# Substitutions in a nanobody designed against Stage V sporulation protein S

Target, Stage V sporulation protein S: MEVLKVSAKSNPNSVAGALAGVLREKGCAEMQAIGAGALNQAVKAVAIARGFVAPSGVDLICIPAFTDILIDGEERTAIKLIVEPR

Starting nanobody, numbered sequentially along the chain: QVQLQESGGGLVQPGGSLRLSCAASGFTFSDYHMSWVRQAPGEGREWVSYILSRGSFTYYADSVKGRFTIARDNVKNTLYLLMDSLKSDDTAVYYCARLRAGIVIPLDDDDVDVWGQGTQVTVSS

Predicted structure:
Amino acid sequence: MEVLKVSAKSNPNSVAGALAGVLREKGCAEMQAIGAGALNQAVKAVAIARGFVAPSGVDLICIPAFTDILIDGEERTAIKLIVEPR
Amino acid sequence: QVQLQESGGGLVQPGGSLRLSCAASGFTFSDYHMSWVRQAPGEGREWVSYILSRGSFTYYADSVKGRFTIARDNVKNTLYLLMDSLKSDDTAVYYCARLRAGIVIPLDDDDVDVWGQGTQVTVSS
Repeated sequence: MEVLKVSAKSNPNSVAGALAGVLREKGCAEMQAIGAGALNQAVKAVAIARGFVAPSGVDLICIPAFTDILIDGEERTAIKLIVEPR
Repeated sequence: QVQLQESGGGLVQPGGSLRLSCAASGFTFSDYHMSWVRQAPGEGREWVSYILSRGSFTYYADSVKGRFTIARDNVKNTLYLLMDSLKSDDTAVYYCARLRAGIVIPLDDDDVDVWGQGTQVTVSS
């Protein structure tokens, strides 16, 4: 699973471009976001990517789940978004 | 033995151009997303650019957007950074970095599993 780590400072258009690229190369992707700001940027990126792939007939779905990731040796709770075509 | 070897750094005047190269060996280059990272004296590392394994998407830090171009040649197993309109702020050691398998957008240094030795770029009049 290809992983896009999103932060509150991420540019949603840039993340969406990467997401569309991964979907074309691998068919699915996982986004990881810690906190409300990062999650906002991740969801915006999914919305933008839907526009990028719609001309190809692709319709994206996004499945949220909790996950734990390690940052500086500490476990932090994150939201992962599994993005794939429906 | 996985290796990344940078070359092409040097001294250049403001407004000048350089082309950095990174020769990859010991692994299937086309399976990995790749990145350029720089570190100025006394400063932390900055993500300059990254490129997906097939080259389908490229990212640039705002500080270099429009001036730098990342590219890869999966036949020659080589990563490039074309640097135009160089400024004194671009002075740094530039590292070629292999992102851990599956990492597309990195968060920190732990998302890199192979570093090159670095090549010095100095922009001075």

All structures and binding effects are computational predictions, not experimental measurements.

(1) The first round applies S53R+Y59W+A101S to the starting nanobody, the initial reference. In CDR2, Ser53 grazes target Glu25 and Tyr59 rests against target Ser14, while Ala101 in CDR3 makes no persistent contact. Versus the reference, the variant is predicted to be the stronger binder, and it becomes the new reference. Arg53 forms salt bridges with target Glu2 and Glu25, despite lying near target Lys26. Trp59 only brushes target Ser14, and Ser101 has no steady partner. Binder Asp108 and Asp110 gain hydrogen bonds to the target backbone, while Ser56 loses its bond to target Glu25. Charge pairing plausibly explains the gain, although no substitution is tested alone.

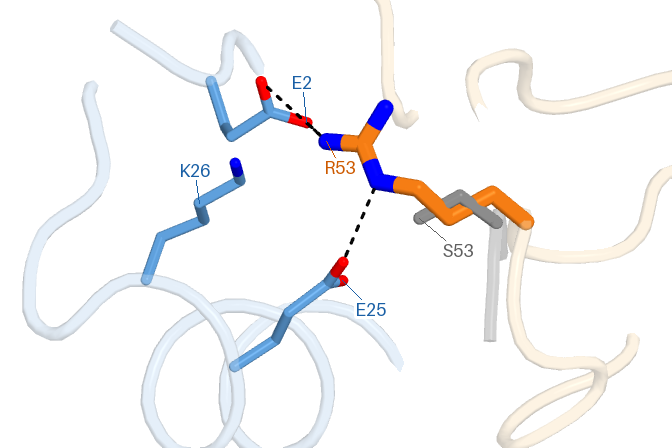
S53R with target Glu2, Glu25 and Lys26, showing the old side chain in gray, the new one in orange and target residues in blue. The close-ups each come from a single predicted structure, whose polar contacts are dashed; a bond that most other predictions lack is treated as absent in the text.

(2) R53S+R54G replaces two CDR2 arginines that both pair with target Glu25, Arg53 also reaching target Glu2. Modelled in complex with the target, the variant is a weaker binder and is set aside. Ser53 only skims target Glu25 and Lys26. The Gly54 backbone and Ser56 form hydrogen bonds with target Glu25, but these neutral contacts apparently do not make up for the salt bridges.

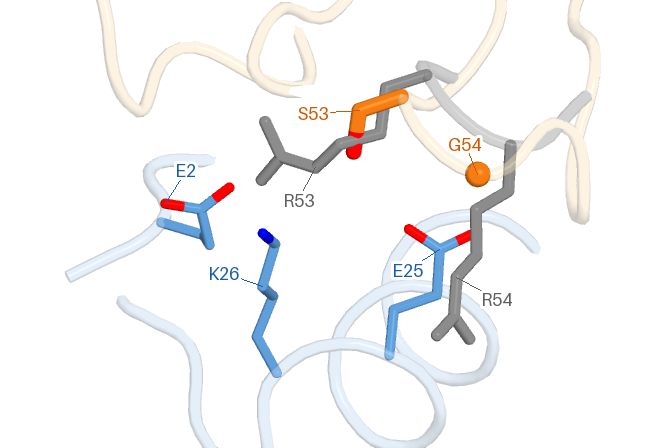
R53S+R54G with target Glu2, Glu25 and Lys26.

(3) F57G+D111S alters Phe57 in CDR2, which lies against the helical target residues Ser14, Gly17 and Ala18, and Asp111 in CDR3, which forms a salt bridge with target Lys5. Relative to the reference, the pair makes the nanobody a far poorer predicted binder and is not kept. The variant cannot be placed reliably on the target. Losing the ring that covers these small helical residues, the charge pair, or both could be responsible.

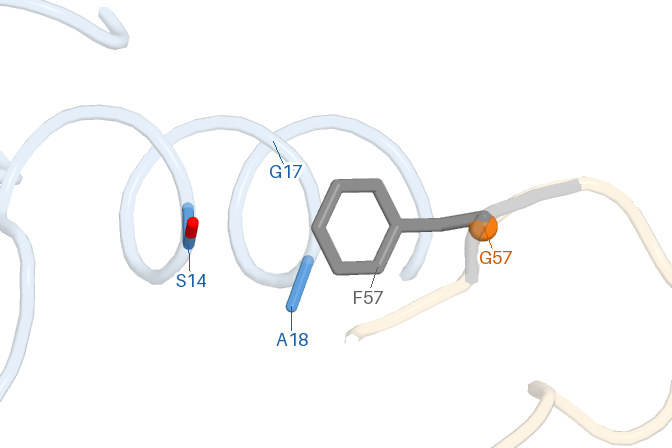
F57G superimposed on the reference pose, with target Ser14, Gly17 and Ala18.

(4) R54K+G102Y+V104I changes Arg54, a partner of target Glu25, and two CDR3 residues whose backbones hydrogen-bond to the target strand at Val3. Val104 also contacts target Glu2, Leu4 and Val22. With these substitutions, the complex is expected to be much less stable, and the reference stands. No dependable binding mode emerges. Added bulk may disturb the close backbone pairing, but the individual effects cannot be separated.

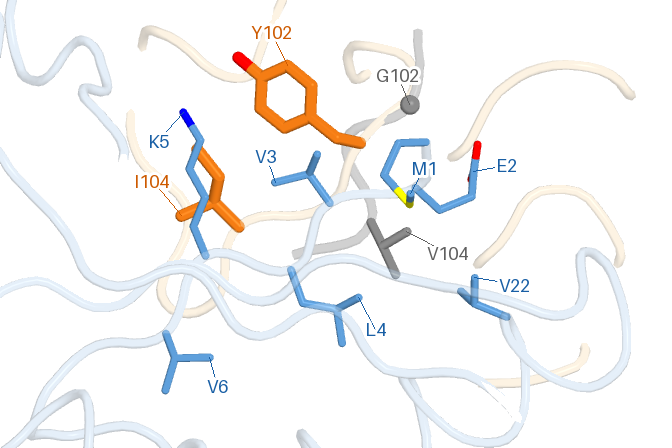
G102Y+V104I superimposed on the reference pose, with target Met1 to Val6 and Val22.

(5) H33R+V104N replaces His33 in CDR1, which hydrogen-bonds to target Glu2, and Val104, which sits against target Leu4 and Val22. The pair appears to impair predicted binding severely and is discarded. The new contacts are uncertain. Polar asparagine may suit these nonpolar neighbors poorly, and arginine may be too long for the histidine site.

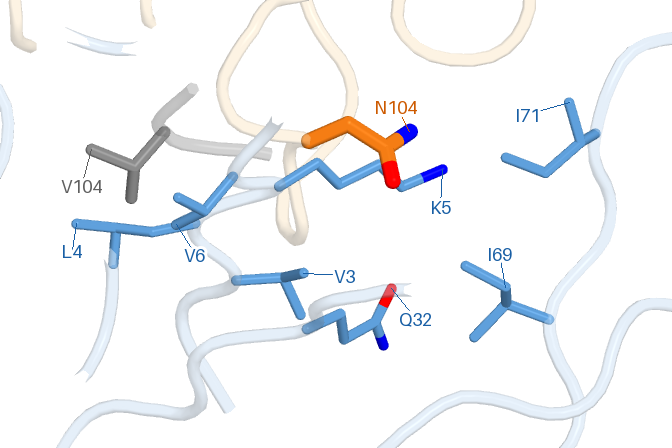
V104N superimposed on the reference pose, with target Val3 to Val6, Gln32, Ile69 and Ile71.

(6) L99A shortens a CDR3 residue that has no lasting contact with the target. Versus the reference, the variant is predicted to be much the weaker binder and is not retained. It has no well-defined pose, and direct contacts do not explain the loss. Leu99 may support the loop conformation that presents CDR3 to the target.

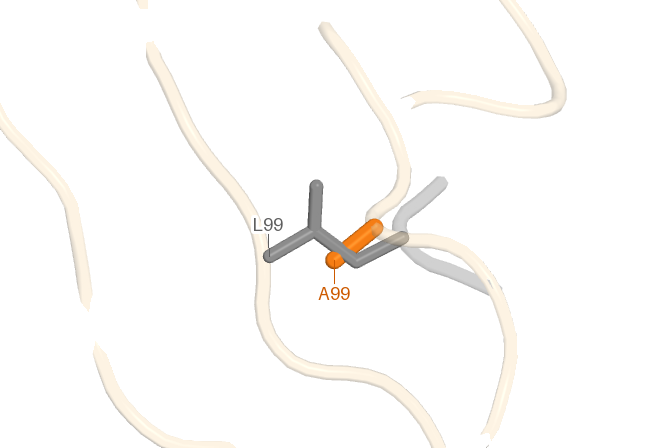
L99A, with no target residue near enough to be drawn.

(7) R54K+D111Y changes two salt-bridging residues: Arg54, paired with target Glu25, and Asp111, paired with target Lys5. The modelled variant is a far weaker binder, so the reference is unchanged. Its position on the target is unresolved. Lysine preserves a charge whereas tyrosine removes one, which suggests a role for Asp111, although here, as in round 3, it is not changed alone.

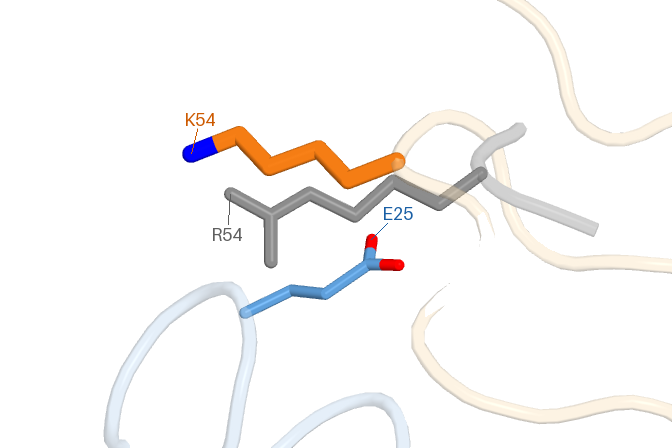
R54K with target Glu25.

(8) W59Y+I105F+D108Y involves Trp59, which grazes target Ser14, and two CDR3 residues. Ile105 pairs its backbone with target Val3 and Lys5 and contacts target Leu4, Val15 and Ala18, while Asp108 hydrogen-bonds to the backbone of target Asp72. Relative to the reference, the set gives a poorer predicted binder and is dropped. Phe105 keeps the backbone pairing and, like Tyr59, meets target Ser14. Tyr108 trades the hydrogen bond for packing against target Lys5 and Ile71. Binder Arg53, Val104 and Leu107 each lose some packing, so the new CDR3 rings may displace useful contacts.

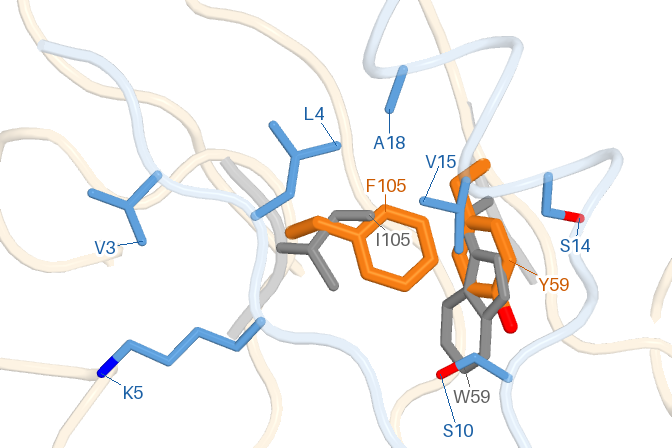
W59Y+I105F with target Val3, Leu4, Lys5, Ser10, Ser14, Val15 and Ala18.

(9) R54K+L107P replaces Arg54, salt-bridged to target Glu25, and Leu107 in CDR3, which leans on target Lys5 and Ile71. If the nanobody acquires both, the complex is expected to be more stable, and this variant becomes the reference. Lys54 lies against target Glu25 and makes a backbone hydrogen bond to it, while Pro107 has no steady contact. The pose shifts: binder Ser56 gains a hydrogen bond to the backbone of target Gly21, and Arg53 releases target Glu25 but keeps target Glu2. Binder Ile103 now pairs with target Val3 and Lys5, as Ile105 did before. Proline may favor this arrangement by restricting the loop, but its effect is not isolated.

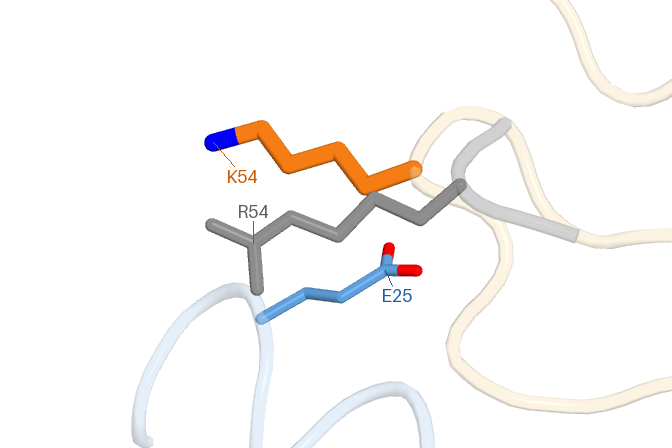
R54K beside target Glu25.

(10) R53S+K54D+P107L alters Arg53, paired with target Glu2, Lys54, in contact with target Glu25, and Pro107, which has no regular partner. The combination is predicted to impair binding greatly and is not adopted. No reliable pose results. Removing two positive charges and adding a negative one beside the target glutamates probably causes repulsion, and the loss of proline may also relax CDR3.

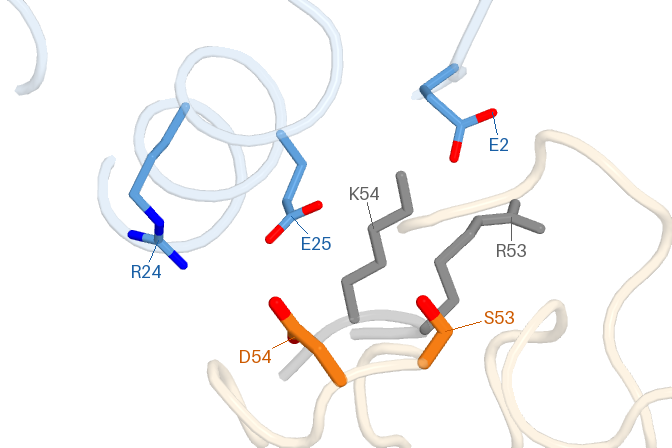
R53S+K54D with target Glu2, Arg24 and Glu25.

(11) L52H+R53K+I103E changes Leu52 in CDR2, which contacts target Gly21 and Glu25, together with Arg53, the partner of target Glu2, and the strand-pairing Ile103, which lies against target Glu2 and Leu4. Versus the reference, the variant is computed to be by far the weaker binder and is set aside. Its contacts cannot be assigned. Glutamate would plausibly fit poorly between a nonpolar and an acidic target residue, although either CDR2 substitution may contribute.

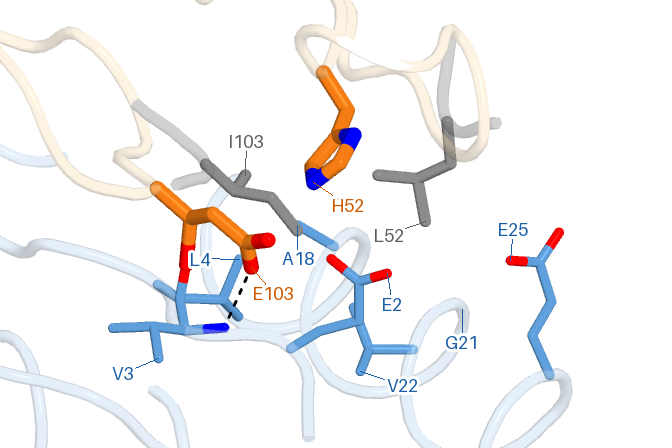
L52H+I103E with target Glu2, Val3, Leu4, Ala18, Gly21, Val22 and Glu25.

(12) G55R adds a side chain to a CDR2 glycine whose backbone hydrogen-bonds to target Glu25. Modelled with the target, the variant is a weaker binder and is not kept. Arg55 scarcely reaches target Glu25, which loses its hydrogen bonds to the binder backbone at positions 54 to 56 and its packing with binder Leu52. Glycine probably permits a loop shape that matters more here than an extra positive charge.

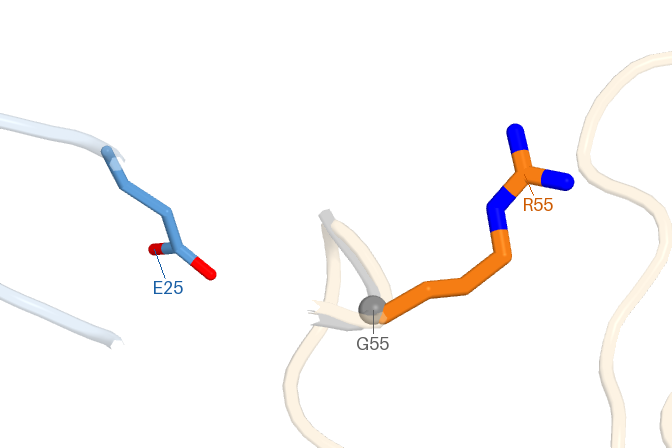
G55R with target Glu25.

(13) G102Y replaces a CDR3 glycine that now makes only glancing contact with target Val3 and Lys5. Relative to the reference, it makes the nanobody a better predicted binder and is carried forward. Tyr102 packs against both target residues, which apparently outweighs the packing lost between Leu52 and target Glu25 and between Ile103 and target Glu2. The contrast with round 4 may reflect the accompanying V104I there, or the earlier pose, in which Gly102 itself pairs with the target strand.

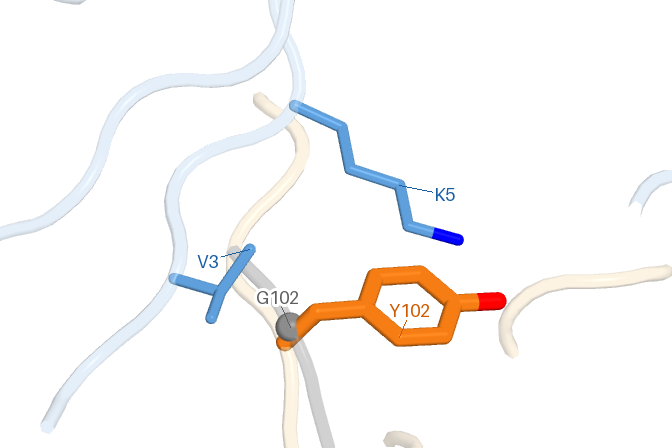
G102Y with target Val3 and Lys5.

(14) I105T puts a smaller, polar residue in place of Ile105, which in the current pose lightly touches target Ser14 and Ala18. With this substitution, the complex is expected to be less stable, so isoleucine stays. Thr105 grazes target Ser10 and Ser14, binder Leu52 gains packing, and Arg53 approaches the like-charged target Lys26. The contacts give no clear explanation, although that repulsion or reduced hydrophobicity may contribute.

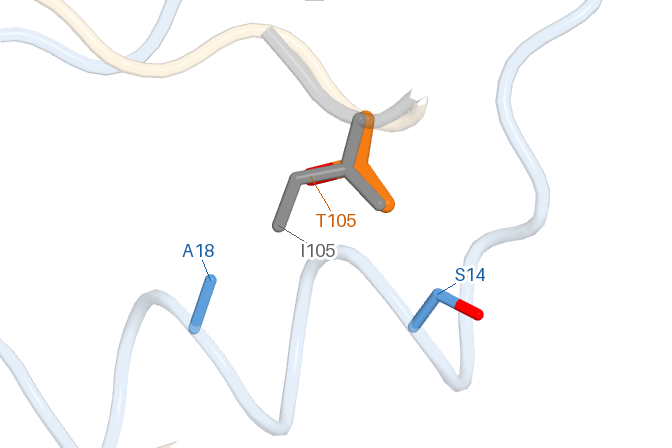
I105T with target Ser14 and Ala18.

(15) W59L+Y102F+I103V trims three side chains. Trp59 brushes target Ser14, Tyr102 covers target Val3 and Lys5, and Ile103 pairs with that strand while contacting target Leu4. The set appears to impair predicted binding severely and is discarded. No trustworthy pose is obtained. The tyrosine hydroxyl, the extra carbon of isoleucine or structural support from tryptophan could each matter.

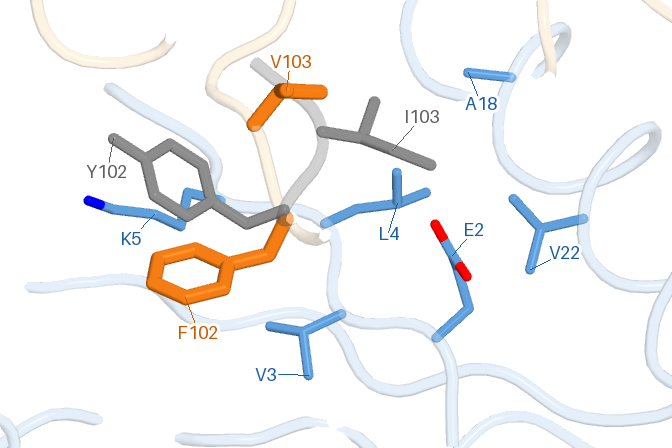
Y102F+I103V with target Glu2 to Lys5, Ala18 and Val22.

(16) K54R+F57N+S101G changes Lys54, which rests on target Glu25, Phe57, which covers target Ser14, Gly17 and Ala18, and Ser101, which skims target Glu2. Versus the reference, the variant is predicted to be a much weaker binder and is not retained. Arg54 stays against target Glu25 and adds a backbone hydrogen bond, while Gly101 has no steady contact. Asn57 touches target Gly17 and Ala18 and hydrogen-bonds to their backbone, but no longer covers target Ser14. Taken with round 3, this suggests that the helix favors a broad aromatic face, although neither round isolates position 57.

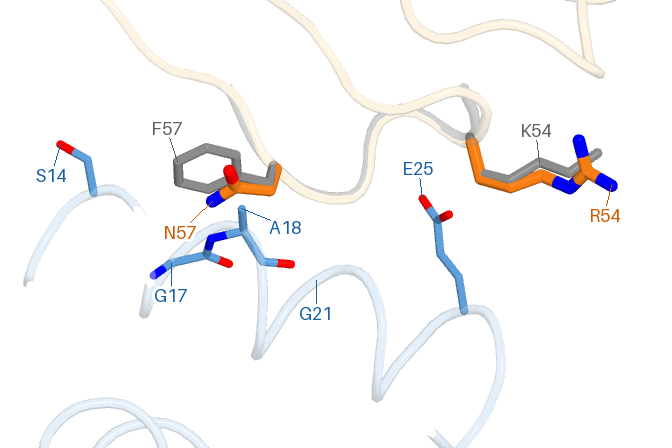
K54R+F57N with target Ser14, Gly17, Ala18, Gly21 and Glu25.

The best design is that of round 13. It carries S53R+R54K+Y59W+A101S+G102Y+L107P and is predicted to bind far better than the starting nanobody.

Final sequence: QVQLQESGGGLVQPGGSLRLSCAASGFTFSDYHMSWVRQAPGEGREWVSYILRKGSFTWYADSVKGRFTIARDNVKNTLYLLMDSLKSDDTAVYYCARLRSYIVIPPDDDDVDVWGQGTQVTVSS

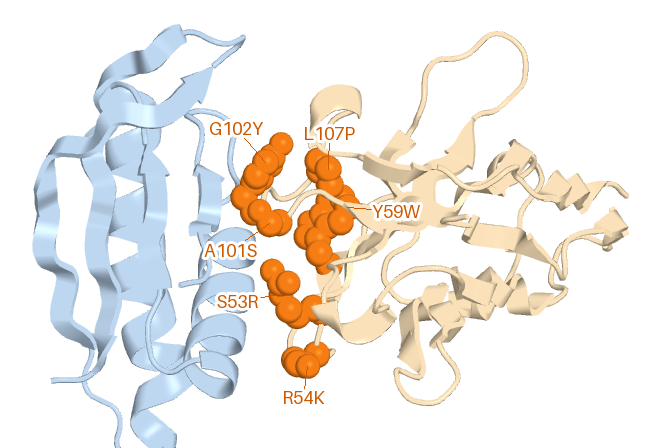
The final complex, with the target in pale blue, the binder in pale orange and side chains that differ from the start as orange spheres.

The predictions favor a binder that engages the target strand with CDR3 and the target helix with CDR2. At the strand, hydrophobic Ile103 contacts target Leu4 and pairs its backbone with target Val3 and Lys5. It is flanked by Val104 and by aromatic Tyr102, the only gain traced to a single substitution. At the helix, the favored arrangement has an aromatic ring at binder position 57, leucine at 52, and glycine at 55 beside a small, hydrogen-bonding Ser56. Target Glu2 is met by binder His33 and Arg53, and target Glu25 by binder Lys54 and Ser56. This pose appears when Lys54 and Pro107 are introduced together.

The predictions disfavor arginine at binder position 55, alanine at 99 and threonine at 105, even though the last two positions make little or no contact with the target when tested. With less certainty, because the substitutions come in groups, they also disfavor removing the positive charges at 53 and 54, replacing Phe57 or Asp111, and placing polar or acidic side chains at 103 and 104.